The target is the bacterial endoribonuclease YoeB.

Target sequence: MARTLQWDFDAWEDYLYWQSYDKKILKRINQLIKDIIRNPFDGIGKPEPLKKNLAGLWSRRIDDEHRIVYIIESDVIIILSCRGHYN

Starting binder sequence: DLEFARRYTPTFHVDFPDPEDDEDAIVIAILTDVETGEEVAVVEIPFADDDWIPTGFDQLTELVQ

Here is the predicted structure of the unmutated complex.
Amino acid sequence: MARTLQWDFDAWEDYLYWQSYDKKILKRINQLIKDIIRNPFDGIGKPEPLKKNLAGLWSRRIDDEHRIVYIIESDVIIILSCRGHYN
Amino acid sequence: DLEFARRYTPTFHVDFPDPEDDEDAIVIAILTDVETGEEVAVVEIPFADDDWIPTGFDQLTELVQ
């Protein structure tokens, strides 16, 4: 079984920000992505589908403030964001 | 470097020889030039490595420099 991890450019910038700013958050993001690749719809970080105008997107919790948002297309996972939170 | 990061993006392909056990899974990390679509570097990283994303990216950038 094979899966592909891709990044929207803004999500890759978020990732590099965490690499410079807070390695604990980066390690949490790594853990979440590893679990997303193994099981895109279930696992750590309370995965939930986003609804309404964001249909097809999924979210997992990094911490109280930040979320990782991704889309699943067949065997491709695209990270759309990994910094920030919607109020 | 922001200019480097805007020009080259990493893609990671993960192969699971045993779908129920990821201890032996291998990551093929590929760096692509976004302007040309050309794959400019390729490395292998164990999926079990906790830091496989930054490790893969660091190794890829070393090959391009």

Every structure and outcome here is computed rather than measured, with each effect judged by comparing predicted interfaces.

## Mutant 1: V14K

V14K, in the binder's first strand, ranks far worse than the starting design, our first incumbent. Lysine keeps valine's backbone hydrogen bond to target R3 but loses its packing against target I37. The binder shifts, and its F16 lets go of target M1 and I37. A long, charged side chain probably fits poorly beside this nonpolar patch.

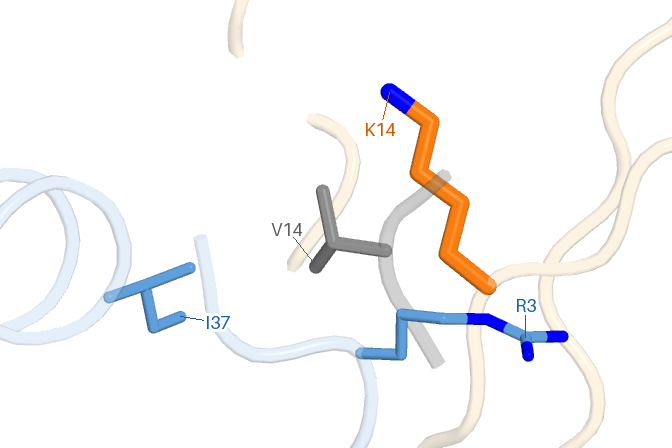
V14K beside target R3 and I37, with the old side chain gray, the new one orange and target residues blue. In every panel, a dashed line is a polar contact in that particular model; the text counts only contacts that most of the models share.

## Mutant 2: F47Q

The loop mutation F47Q comes out far behind in the prediction. Phenylalanine rests against target K34 and R38, and its backbone hydrogen-bonds to K34, whereas glutamine makes no lasting contact. Lysine and arginine have hydrocarbon stems beneath their charged tips, which may favor a nonpolar partner over an amide.

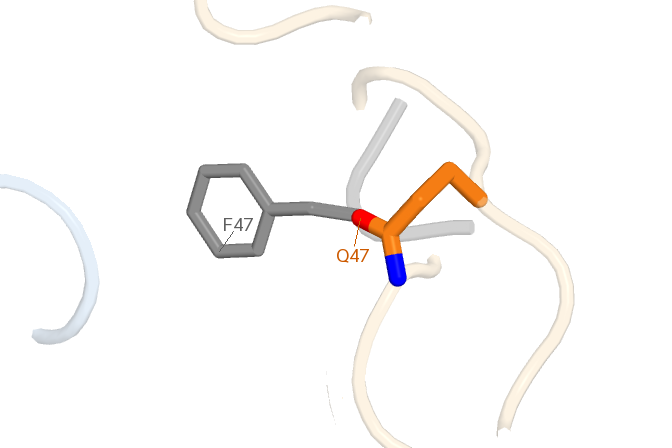
F47Q, with the old binder laid onto the new pose and no target residue near enough to draw.

## Mutant 3: D51I

With D51I, just before the binder's second helix, the modelled interface deteriorates sharply. Aspartate forms a salt bridge with target K27, which isoleucine cannot do. However, the mutant cannot be placed reliably on the target, so the cause remains uncertain.

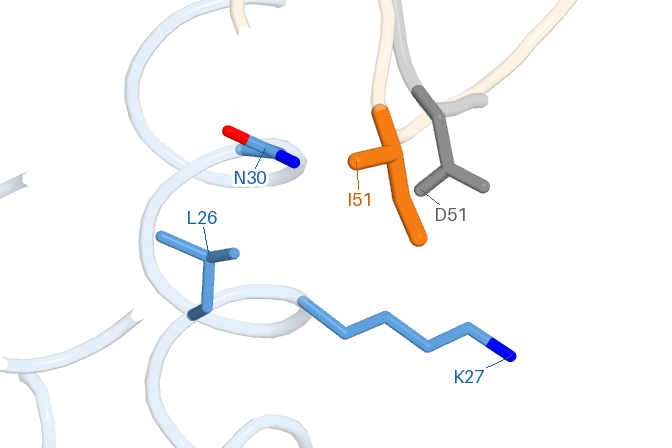
D51I near target L26, K27 and N30.

## Mutant 4: F47I

F47I ranks about level with the incumbent and is not kept. Isoleucine preserves both the packing and the backbone hydrogen bond with target K34, though it gives up target R38. Set beside the glutamine result, this suggests that a nonpolar side chain can serve here without being aromatic.

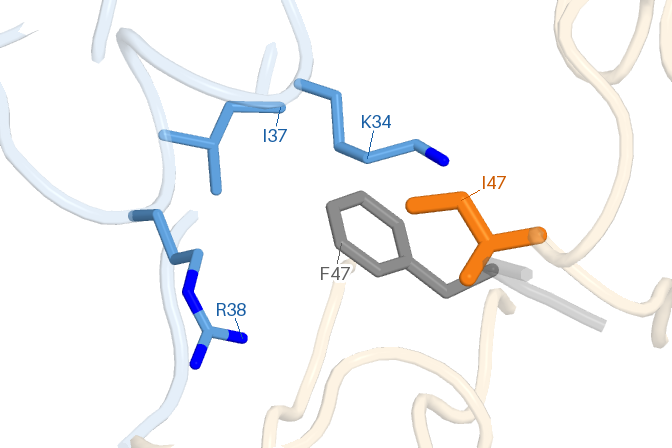
F47I with target K34, I37 and R38.

## Mutant 5: H13T

H13T, in the first strand, leaves the ranking essentially unchanged, and histidine stays. Threonine still hydrogen-bonds to target T4 but no longer packs against it, so the ring's extra contact seems to add little.

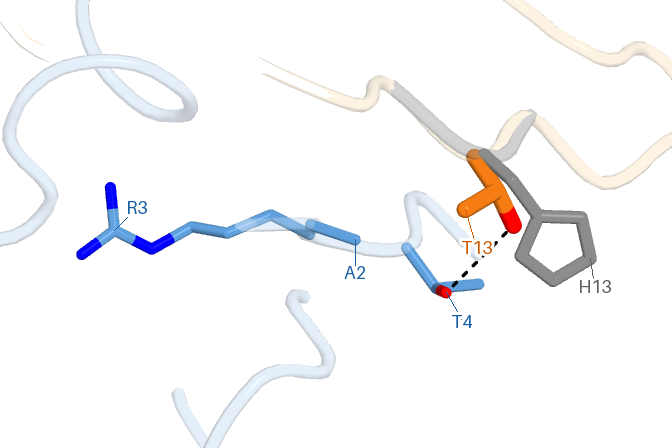
H13T alongside target A2, R3 and T4.

## Mutant 6: R6M, D15Y, F57S

Together, R6M, D15Y and F57S rank far worse. In the first helix, methionine trades arginine's contact with target F9 and salt bridge to E13 for contact with L16. The strand's new tyrosine lies against target M1 and A2, while serine in the second helix loses phenylalanine's hold on target W12 and L16. Either helix mutation could be costly, but neither is tested alone.

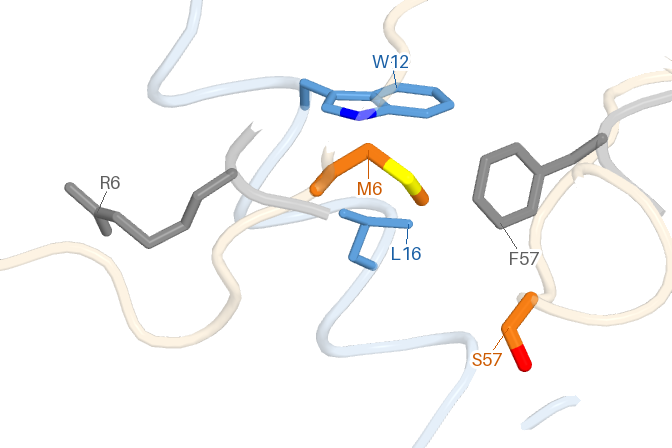
R6M and F57S near target W12 and L16, with the old binder laid onto the new pose.

## Mutant 7: P54L

P54L, in the second helix, ranks better and gives us a new incumbent. Proline only grazes target Y15, Q19 and N30, whereas leucine settles against Y15 and Q19. Its longer nonpolar side chain probably covers this helical surface more fully, and removing proline may also ease the binder's helix. The gain comes despite a lost salt bridge between binder D50 and target K34.

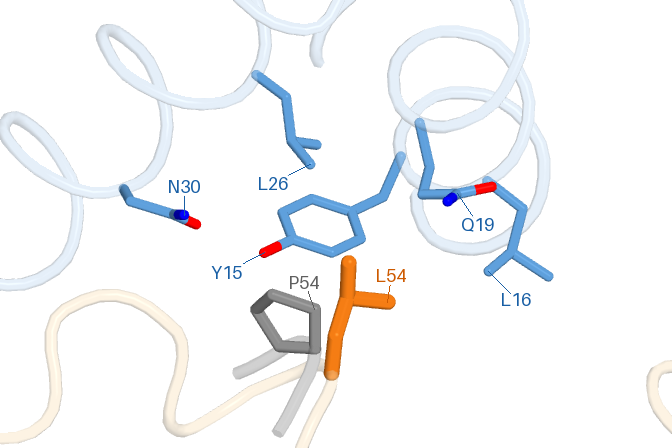
P54L among target Y15, L16, Q19, L26 and N30.

## Mutant 8: V14E

V14E falls far behind the new incumbent in the prediction. Glutamate retains the backbone bond to target R3 and adds a salt bridge with target R38, but binder F16 again loses its backbone bond to target M1 and its packing on I37. Both charges tried at position 14 disturb the same neighbor, suggesting that the site tolerates charge poorly even when a partner is available.

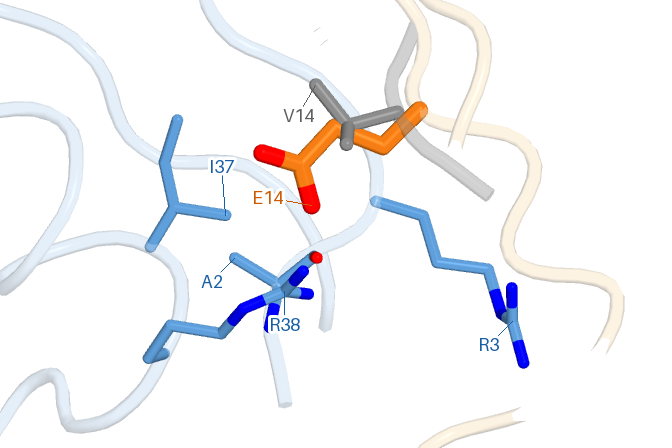
V14E with target A2, R3, I37 and R38.

## Mutant 9: F4L

F4L makes no appreciable difference to the ranking and is set aside. Neither side chain at this first-helix position touches the target consistently, which fits the neutral result.

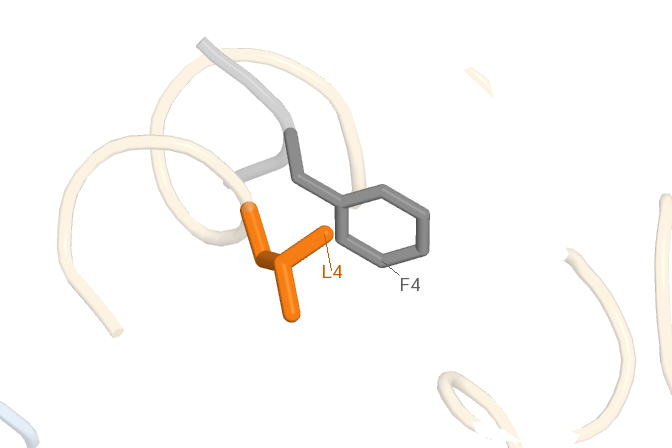
F4L, with no target residue close enough to show.

## Mutant 10: F12Q, F47W, D51Y

Combining F12Q, F47W and D51Y sends the design far lower in the ranking. In the incumbent, binder F12 pairs with and packs against target L5, binder F47 engages target K34, and binder D51 merely brushes target N30. The mutant has no dependable predicted placement, so we cannot read its contacts or single out one mutation.

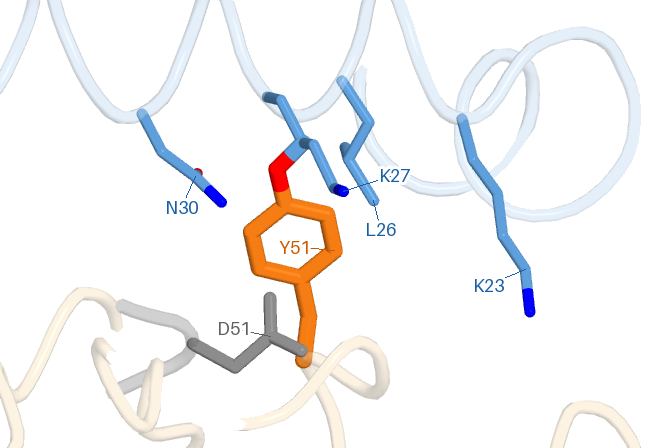
D51Y near target K23, L26, K27 and N30.

## Mutant 11: F47Y

The modelled interface improves with F47Y, which joins P54L in the incumbent. Tyrosine keeps a ring against target K34, although the backbone hydrogen bond disappears. Binder T9 and T11 gain packing on target F9 and Q6, respectively, while binder V14 and D22 lose theirs on target I37 and R38. These mixed changes do not clearly explain the benefit of the added hydroxyl.

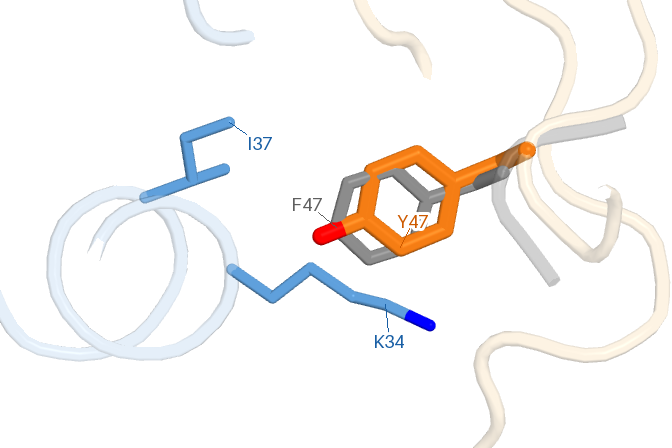
F47Y beside target K34 and I37.

## Mutant 12: H13N, F16V, I53V

The mutant carrying H13N, F16V and I53V ranks far lower. Asparagine keeps the hydrogen bond to target T4 but not the packing. Both valines retain their predecessors' partners: target M1, I37 and R38 for position 16, and target W7, W12, Y15 and I33 for position 53 in the second helix. Smaller side chains may touch the same residues yet fill the space less well, though the three effects cannot be separated.

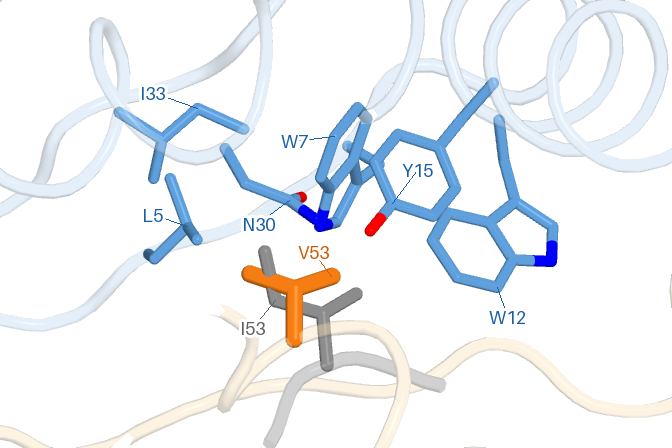
I53V among target L5, W7, W12, Y15, N30 and I33.

## Mutant 13: F12V

F12V makes the modelled interface deteriorate greatly. Like phenylalanine, valine packs against target L5 and hydrogen-bonds to it backbone to backbone. Yet the binder shifts: its W52 leaves target L5, and its first helix picks up contacts with target F9, W12 and L16. The large ring may be needed to seat the strand and second helix together.

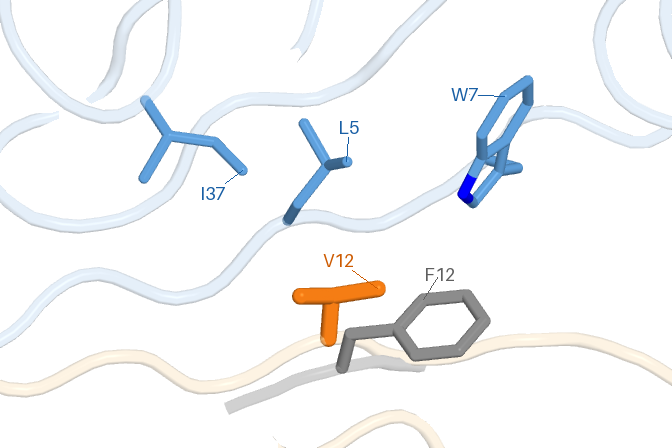
F12V with target L5, W7 and I37.

## Mutant 14: F57I

F57I ranks worse than the incumbent. Isoleucine still reaches target W12, but binder T9 and T11 lose their packing on target F9 and Q6. A flat aromatic ring plausibly covers the tryptophan better than a short, branched side chain does.

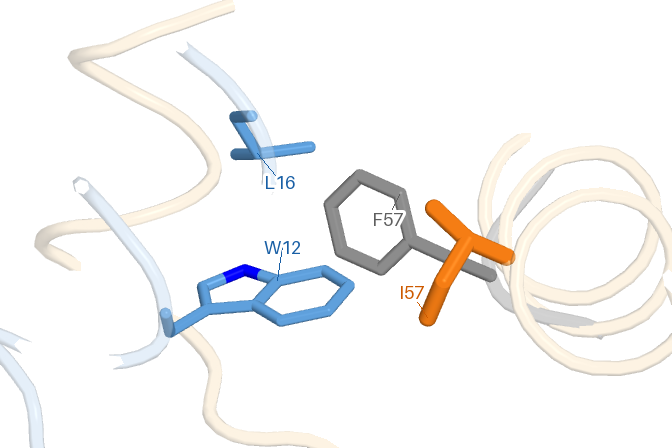
F57I next to target W12 and L16.

## Mutant 15: A5L

A5L, in the first helix, comes out roughly even in the prediction and is not adopted. Alanine only skims target F9, W12 and L16, while leucine packs against L16. An added contact does not necessarily lift a design's rank.

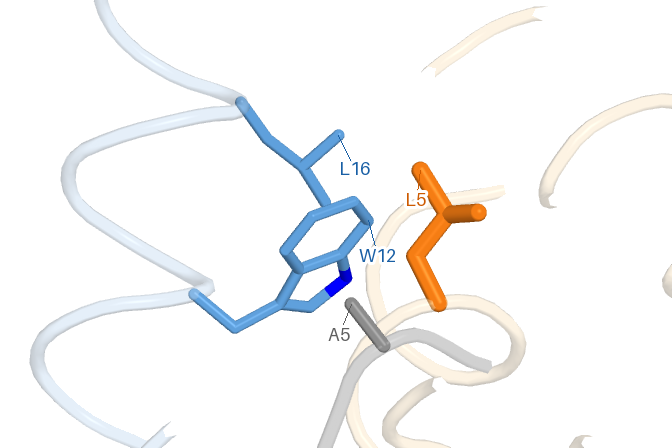
A5L near target W12 and L16.

## Mutant 16: F4L, F57W, E62R

F4L, F57W and E62R together come out ahead in the prediction, and all three pass into the incumbent. Tryptophan spans target W12 and L16, where the previous incumbent's phenylalanine meets only W12. Binder F12, I53 and L54 also gain packing on target W7, L5 and L26, respectively. Positions 4 and 62 have no stable target contact before or after, and F4L alone was neutral earlier. The larger ring is therefore the likeliest contributor, but no mutant isolates it.

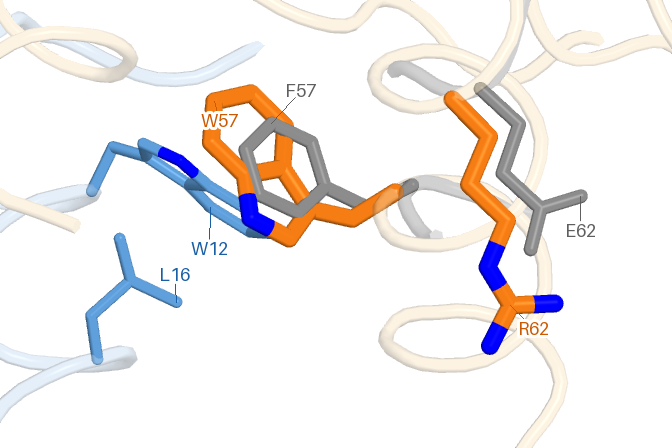
F57W and E62R, shown with target W12 and L16.

## Mutant 17: P10M, H13G, D22E

With P10M, H13G and D22E, the design ranks lower. In the strand, methionine maintains proline's contact with target W12, and in the loop, glutamate maintains the packing and salt bridge with target R38. Glycine loses both the hydrogen bond and the packing with target T4, and binder F16 and P19 lose contacts with target R38. Glycine's flexibility may loosen the strand, although the other mutations could contribute.

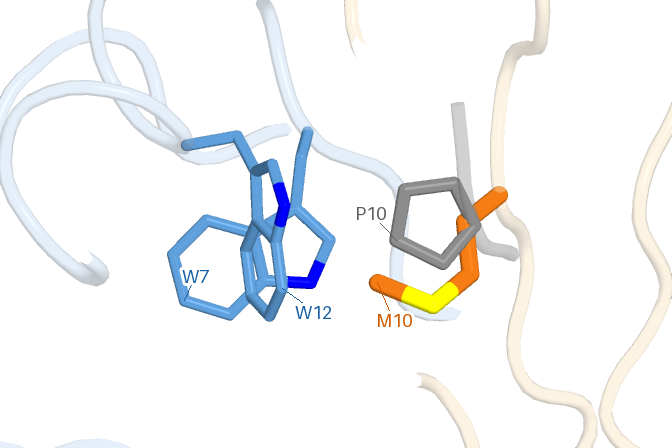
P10M beside target W7 and W12.

## Mutant 18: L54I

L54I ranks about the same, so leucine remains. Leucine touches target Y15, Q19 and L26, while isoleucine keeps only Q19. New contacts from binder Y47 and W52 to target K34 may offset that loss.

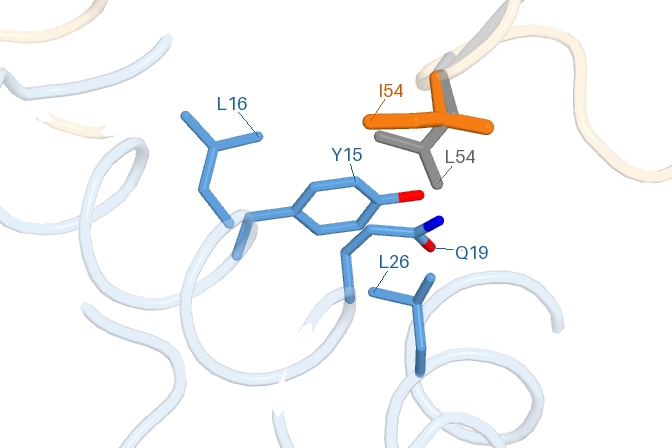
L54I among target Y15, L16, Q19 and L26.

## Mutant 19: P10S

The modelled interface holds about steady with P10S, and the incumbent stands. Serine gives up proline's packing on target W12 and sits only loosely by target L5, W7 and Q6. That packing appears dispensable, perhaps because binder I53 and W57 also cover target W12.

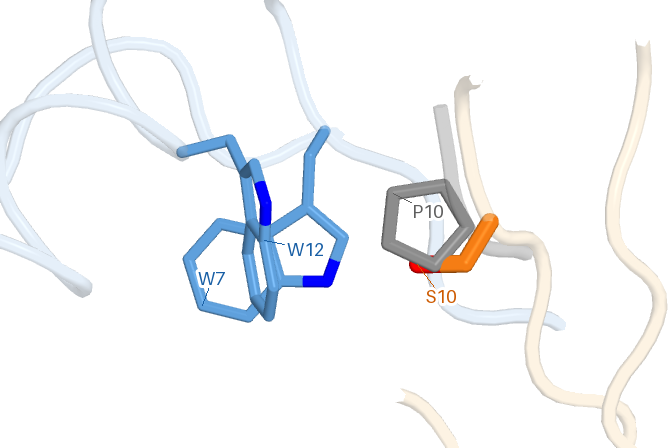
P10S near target W7 and W12.

## The resulting design

The best design overall is mutant 16, which carries F4L, F47Y, P54L, F57W and E62R. It ranks far better than the start, and its interface is predicted with confidence.

Final binder sequence: DLELARRYTPTFHVDFPDPEDDEDAIVIAILTDVETGEEVAVVEIPYADDDWILTGWDQLTRLVQ

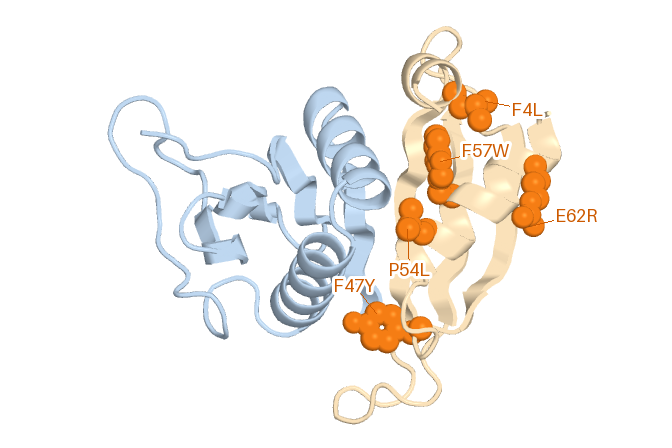
The final complex, with the target pale blue, the binder pale orange and side chains that differ from the start as orange spheres.

The predictions favor a binder that pairs a strand with the target's first strand and lays a helix across the neighboring nonpolar surface. Binder F12, V14 and F16 make backbone hydrogen bonds to target L5, R3 and M1, respectively, but their side chains matter too. The preferred pattern is a large ring at 12, a hydrogen-bonding residue such as histidine or threonine at 13, and a compact, uncharged residue at 14. Binder F16 reaches target I37 and R38, and R38 also receives a backbone hydrogen bond from binder P19 and a salt bridge from binder D22.

In the loop, position 47 is best served by nonpolar surface against target K34, with tyrosine ranking highest. The second helix supplies bulky hydrophobic groups: W52 against target L5 and I37, I53 among target L5, W7, W12, Y15 and I33, leucine or isoleucine at 54 toward target Q19, and an aromatic ring at 57 over target W12 and L16.

The predictions disfavor either charge at 14, valine at 12, glutamine at 47, isoleucine at 51 and loss of the ring at 57. Shrinking 16 or 53 and placing glycine at 13 are also suspect, although that evidence comes only from combined mutations.